Student: The target is a MarR family transcriptional regulator, with this sequence: MAMREGEFGRILTVLEEADVNGTLTAREICDLLEEHDEAFGSAHRVATVLGRRAQSGEVEVIQGQPYRYRVPDRDN

The starting binder is a nanobody, with this sequence: QVQLQESGGGLVQPGGSLRLSCAASGTVNLAGNAGWYRQAPGKERELVASILLFGEKFYAESVEGRFTISRDNVKNTLYLQMNSLKPEDTAMYYCRDLDTGSWGQGTQVTVSS

Computed backbone of the complex, before any changes:
């Protein structure tokens, strides 16, 4: 069902295709995935995938109401 | 050996409240990604609420505004506060460590007039 490496790759692809910059909520990313035929089924799953990549430094988690996520350019 | 143990279920009238607890022991840790699931008779187990590693919370649409997930990392305990209970909330409720996939044994919640 869920392929953790595959799921993050799908998120990256959709963000690149949508030419999205800045920070997004898990809901916003989930909606983009659905729009691009890559549905995850829930914002919860998106947040799970992104949170794990934040532990490795690939994703920034910005705590708040709501939480927001950024995949920064590695050259910054 | 049971490493996740739910408690706090019971019989309650519509509109009532219950607070579920899940105690973790051994190698199971509820400080990461954790959640509550439920399973009604004849249905598949479904996610009710989760609390993720950095504290973000998610709820099923059917319980949003009525249920609150929380945890106490010192006690290694996960909670589900259930308010405004409806007959549709009747189910066996399970605690789950989402990082290891471990399940508790479940606690029955029955909402009936």
């Amino acid at each position: 069902m869920a392929m953790r490496e595959g799921e993050f790759g799908r998120i990256l692809t959709v963000l690149e295709e949508a030419d999205v910059n800045g920070t997004l909520t898990a809901r916003e990313i989930c909606d983009l995935l659905e729009e691009h035929d890559e549905a995850f089924g829930s914002a919860h799953r998106v947040a799970t995938v992104l949170g794990r990549r934040a532990q490795s430094g690939e994703v920034e988690v910005i705590q708040g109401q709501p939480y927001r996520y950024r995949v920064p350019d590695r050259d910054n | 050996q049971v490493q996740l143990q739910e408690s706090g279920g019971g019989l309650v009238q519509p509109g009532g409240s219950l607070r579920l607890s899940c105690a973790a022991s051994g190698t199971v840790n509820l400080a990461g990604n954790a959640g509550w699931y439920r399973q009604a008779p004849g249905k598949e187990r479904e996610l009710v609420a989760s609390i993720l590693l950095f504290g973000e919370k998610f709820y099923a649409e059917s319980v949003e505004g009525r249920f609150t997930i929380s945890r106490d990392n010192v006690k290694n305990t996960l909670y589900l506060q259930m308010n405004s209970l409806k007959p549709e909330d009747t189910a066996m409720y399970y605690c789950r460590d989402l990082d290891t996939g471990s399940w508790g044994q479940g606690t029955q919640v029955t909402v009936s007039s």

Where do they meet?

Tutor: Numbering runs sequentially along each chain, without an antibody scheme. The target presents helix residues A26, A43, H44, A47, T48, G51, R52, A54 and Q55, strand residues V61 and Y69, and loop residues Q63 and Y67. The binder meets them mainly through CDR2, while its framework L47 rests on target H44 and its CDR3 D99 forms a salt bridge with target R52. All structures and binding effects here are computed rather than measured.

Student: Taking the best design so far as the parent each time, what's the binding outcome of L52H with E56W?

Tutor: A large predicted reduction. In the parent's CDR2, L52 lies against target A47, while E56 contacts target Y67 and hydrogen-bonds to Y69. The variant has no reliable placement. A more polar residue at 52 or a bulky ring at 56 could be responsible.

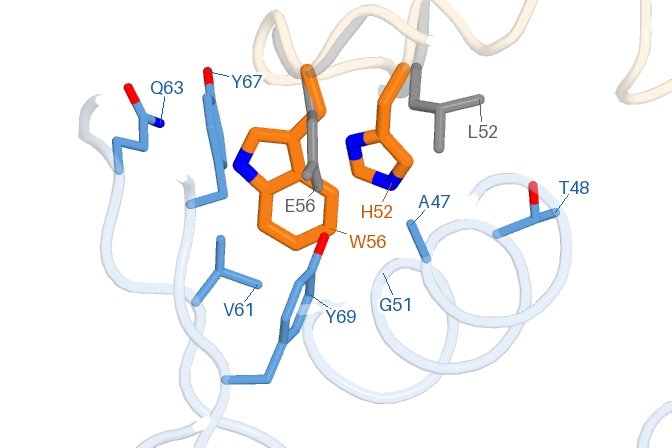
L52H and E56W are overlaid on the parent's pose near target A47, Y67 and Y69, with old side chains gray, new ones orange and target residues blue. The close-ups each come from a single predicted structure, whose polar contacts are dashed; the text counts only contacts that most of the models share.

Student: Any binding benefit from F58K?

Tutor: None, it's a major predicted liability. F58 in CDR2 covers target A26, A43, H44 and A47, and with lysine the binding arrangement is uncertain. An alanine-rich patch probably offers little to compensate for burying a charge.

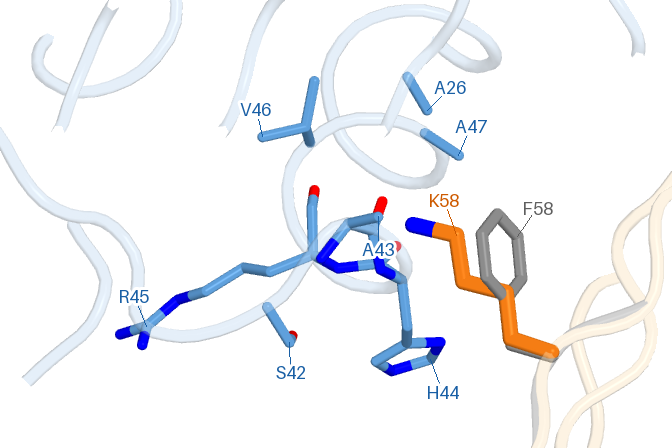
F58K is overlaid on the parent's pose near target A26, A43, H44 and A47.

Student: I'm curious whether E56M leaves the target bound more firmly than the parent does.

Tutor: No, far less firmly, by prediction. Methionine has similar reach but lacks the carboxylate that can accept a hydrogen bond from target Y69. That loss may be why no dependable pose emerges.

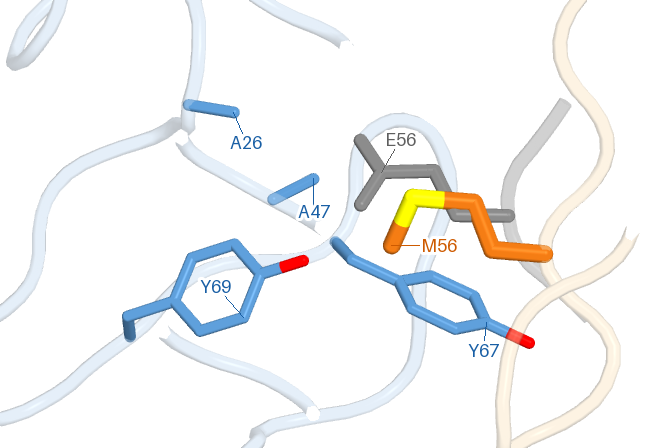
E56M is shown with target A26, A47, Y67 and Y69.

Student: What does L98W do to binding?

Tutor: It sharply reduces predicted binding. L98 in CDR3 only grazes target H44 and R52. Tryptophan may be too large for that space, though the variant's placement is too uncertain to tell.

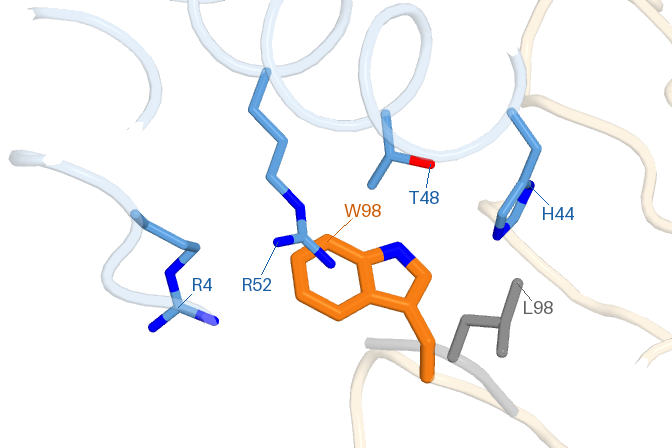
L98W is overlaid on the parent's pose near target H44, T48 and R52.

Student: Any benefit from E56L?

Tutor: None, it's a predicted liability, and its contacts are unresolved. Leucine could in principle lie against target Y67, but its side chain cannot hydrogen-bond to Y69, which suggests that hydrophobic contact alone is insufficient here.

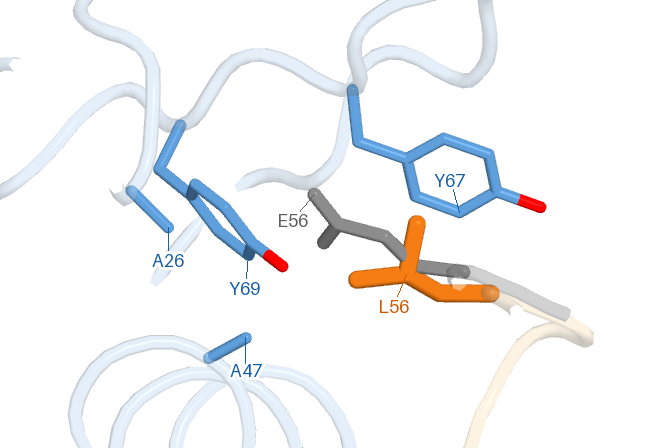
E56L is shown with target A26, A47, Y67 and Y69.

Student: Does L53D hold the target more firmly than the parent?

Tutor: No, much less firmly in the prediction. L53 in CDR2 leans on target Q55, while the aspartate variant has no trustworthy pose. A short, charged side chain probably gives up packing and is costly to pull away from water.

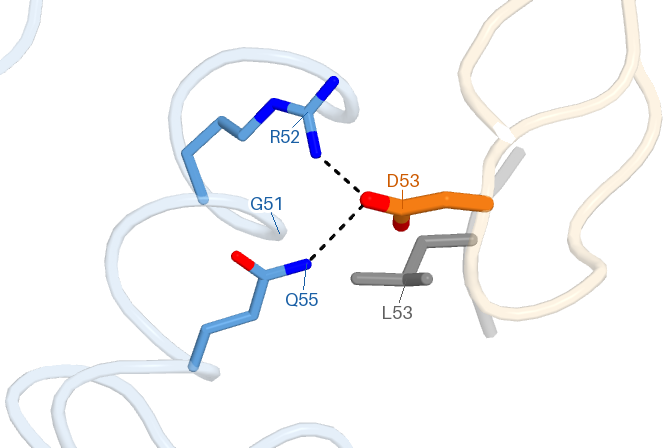
L53D is shown with target G51, R52 and Q55.

Student: What's the outcome of L53I with F58Y?

Tutor: A large predicted reduction, with no clear binding geometry. Isoleucine shifts the branch point beside target Q55, and tyrosine adds a hydroxyl to the ring covering the target's alanines. Either could disturb the fit, and this design cannot separate them.

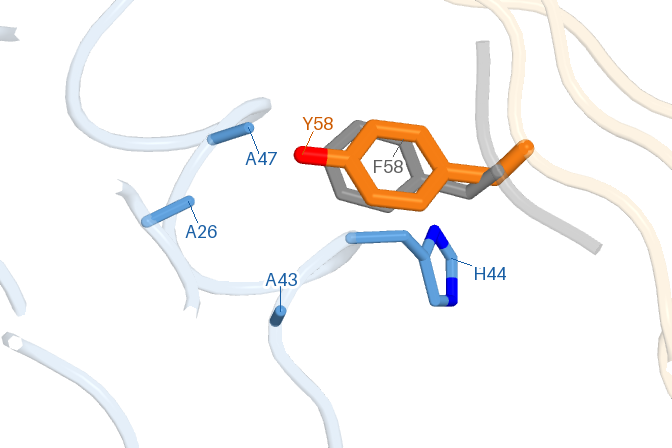
F58Y is shown with target A26, A43, H44 and A47.

Student: Any benefit from F58W?

Tutor: None, it's a severe predicted liability. The parent's contacts with target H44 and the alanines give way to an uncertain pose. Being aromatic is apparently not enough, so the patch may need phenylalanine's size and shape.

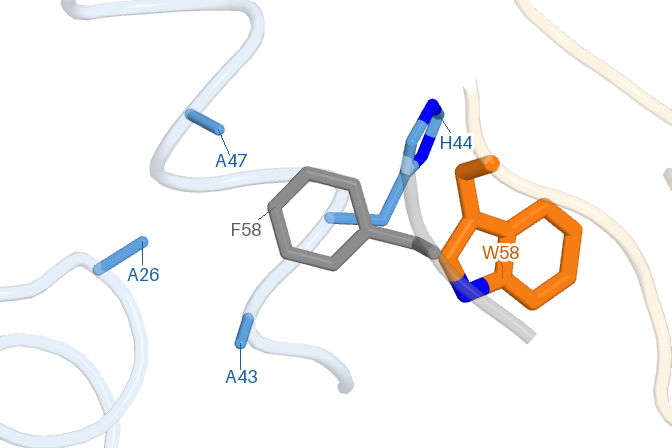
F58W is shown with target A26, A43, H44 and A47.

Student: Is the target bound more firmly with G55A?

Tutor: No, about as firmly by prediction, so the parent stays. Glycine and alanine at this CDR2 position both just brush target Y67, and the added methyl seems to contribute little.

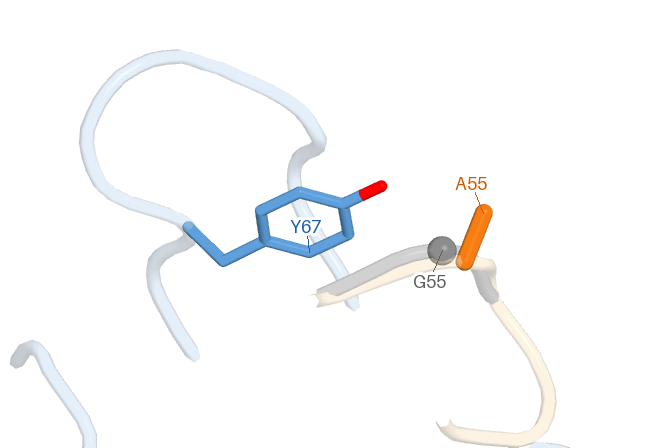
G55A is shown with target Y67.

Student: What's the binding outcome of A31G with N33D?

Tutor: A predicted improvement, and this becomes the parent. Both lie in CDR1. Position 31 has no steady target contact before or after. N33 lightly touches target T48 and R52, whereas D33 brushes only T48. These contacts don't explain the gain, and neither mutation can take the credit alone.

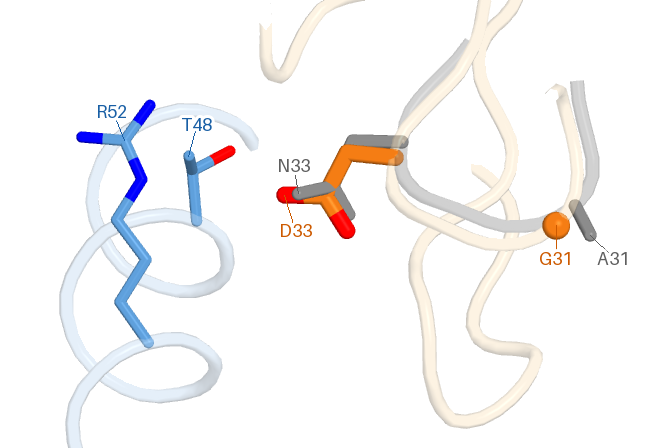
A31G and N33D are shown with target T48 and R52.

Student: Any benefit from S50I on that new parent?

Tutor: None, it's a predicted liability. S50 in CDR2 both touches target H44 and hydrogen-bonds to it. Isoleucine keeps the contact but loses the bond, suggesting that the small hydroxyl is worth more than extra hydrophobic surface.

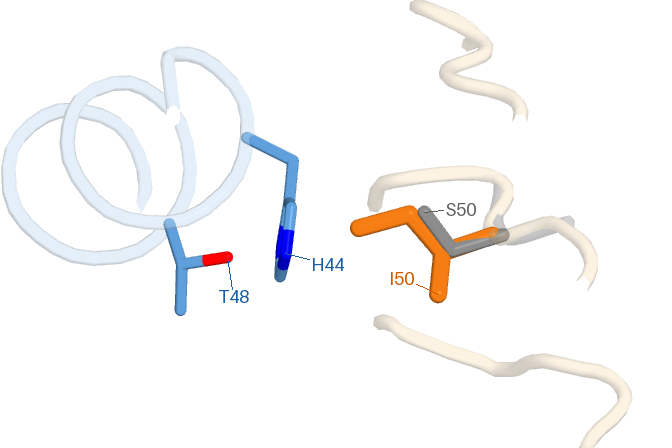
S50I is shown with target H44 and T48.

Student: I'm curious whether L53W gives a firmer hold than the parent.

Tutor: Yes, a firmer predicted hold, and it is carried forward. Leucine rests on target Q55 alone, while tryptophan spreads across G51, A54 and Q55 and hydrogen-bonds to the G51 backbone. Glycine leaves the helix backbone accessible, which plausibly suits a broad ring with an NH donor.

Neighbors adjust too. Binder F54 gains packing against target Y67 and Y69, but loses its contact with A54 and a backbone hydrogen bond to Q63. Binder E56 loses its backbone hydrogen bond to target Y67.

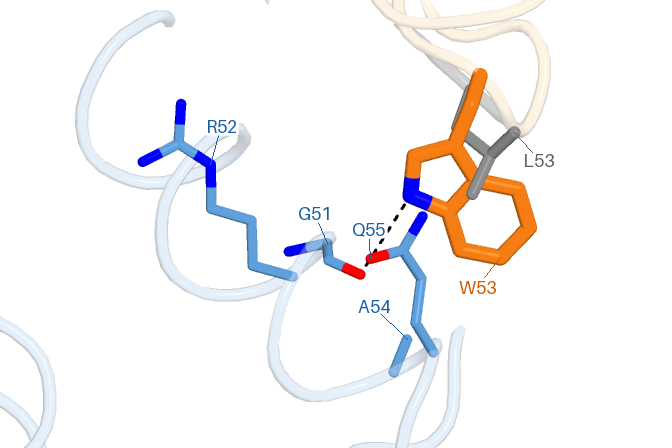
L53W is shown with target G51, R52, A54 and Q55.

Student: What's the outcome of W53V with F54W?

Tutor: A steep predicted reduction, with no credible placement. Valine cannot reproduce tryptophan's reach or its bond to target G51. Binder F54 already fits against target G51, V61, Y67 and Y69, where a larger ring might be crowded. Either change could account for the drop.

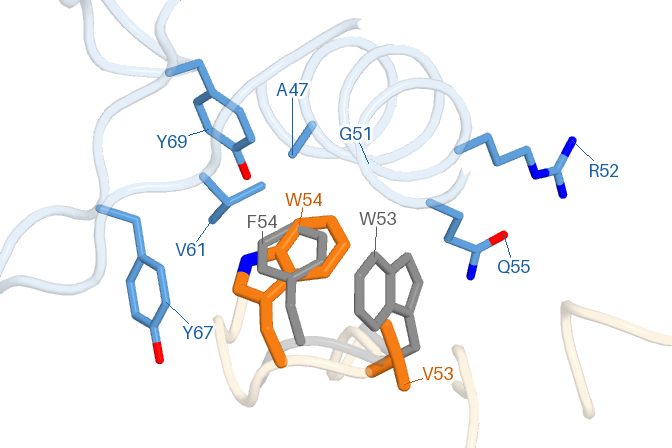
W53V and F54W are shown with target G51, Q55, V61, Y67 and Y69.

Student: Any binding benefit from D99N?

Tutor: Yes, a predicted benefit, and it joins the parent. Although D99 pairs with target R52 in the starting design, it has no persistent target contact by this stage, and neither does N99. The mutation removes a negative charge, but the contacts leave the gain unexplained.

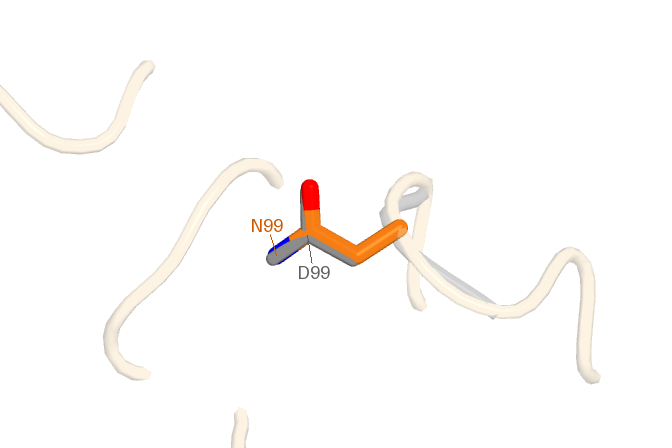
D99N is shown with no target residue close enough to draw.

Student: Does T100S leave the target bound more firmly?

Tutor: No, predicted binding is about the same, so T100 stays. Neither residue at this CDR3 position steadily engages the target, which fits a lost methyl mattering little.

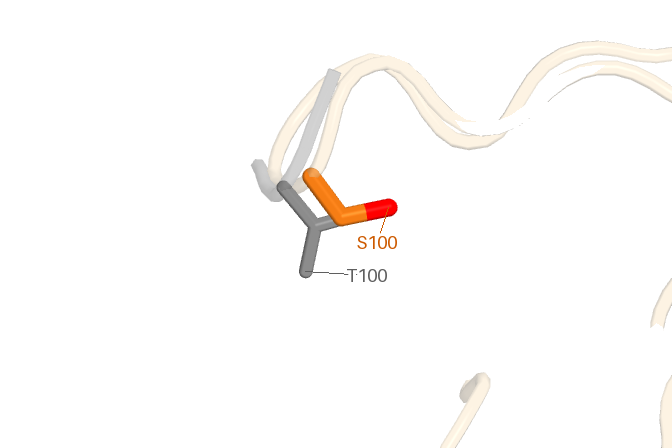
T100S is shown with no target residue close enough to draw.

Student: What's the binding outcome of E56T?

Tutor: A large predicted reduction. The parent's E56 still lies against target Y67 and hydrogen-bonds to Y69, while the variant cannot be placed reliably. Threonine can form hydrogen bonds, but it is shorter and uncharged. Together with methionine and leucine, it suggests a need for both reach and a strong acceptor.

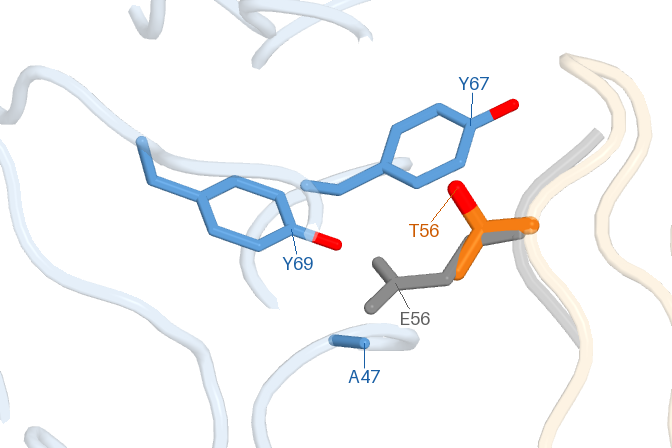
E56T is overlaid on the parent's pose near target A47, Y67 and Y69.

Student: Which design comes out best overall?

Tutor: The one carrying A31G, N33D, L53W and D99N. It is predicted to bind far better than the start, with moderate confidence in its modelled interface. Its sequence is: QVQLQESGGGLVQPGGSLRLSCAASGTVNLGGDAGWYRQAPGKERELVASILWFGEKFYAESVEGRFTISRDNVKNTLYLQMNSLKPEDTAMYYCRDLNTGSWGQGTQVTVSS

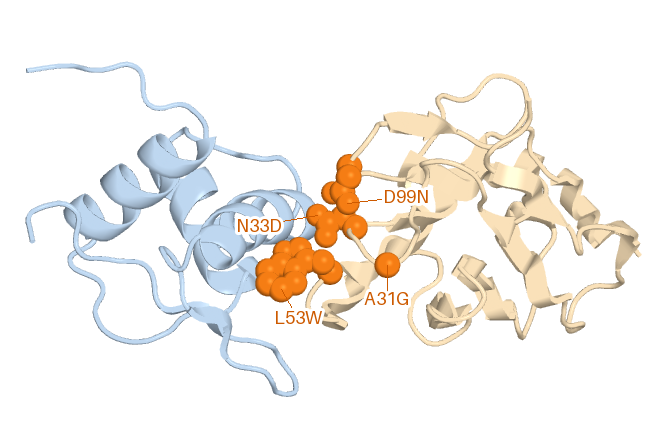
The final complex is shown with the target pale blue, the binder pale orange and side chains that differ from the start as orange spheres.

Student: What does this target want from a binder?

Tutor: The predictions favor an interface carried by CDR2, supported by framework L47 against target H44. They favor a small hydrogen-bonding serine at 50 for H44, and phenylalanine at 58 for the alanine patch, with binder L52 also resting on target A47. Tryptophan at 53 covers the target helix around G51, binder F54 reaches target V61 and the two tyrosines, and glutamate at 56 bonds to target Y69. Outside that core, they favor the binder's G31 and D33 as a pair, and N99, for reasons the contacts don't reveal.

They argue against giving up the side-chain hydrogen bonds at 50 and 56, placing aspartate at 53 or lysine at 58, and enlarging 58 or 98 to tryptophan. Added bulk is favored at 53, where it brings both broader packing and a new hydrogen bond.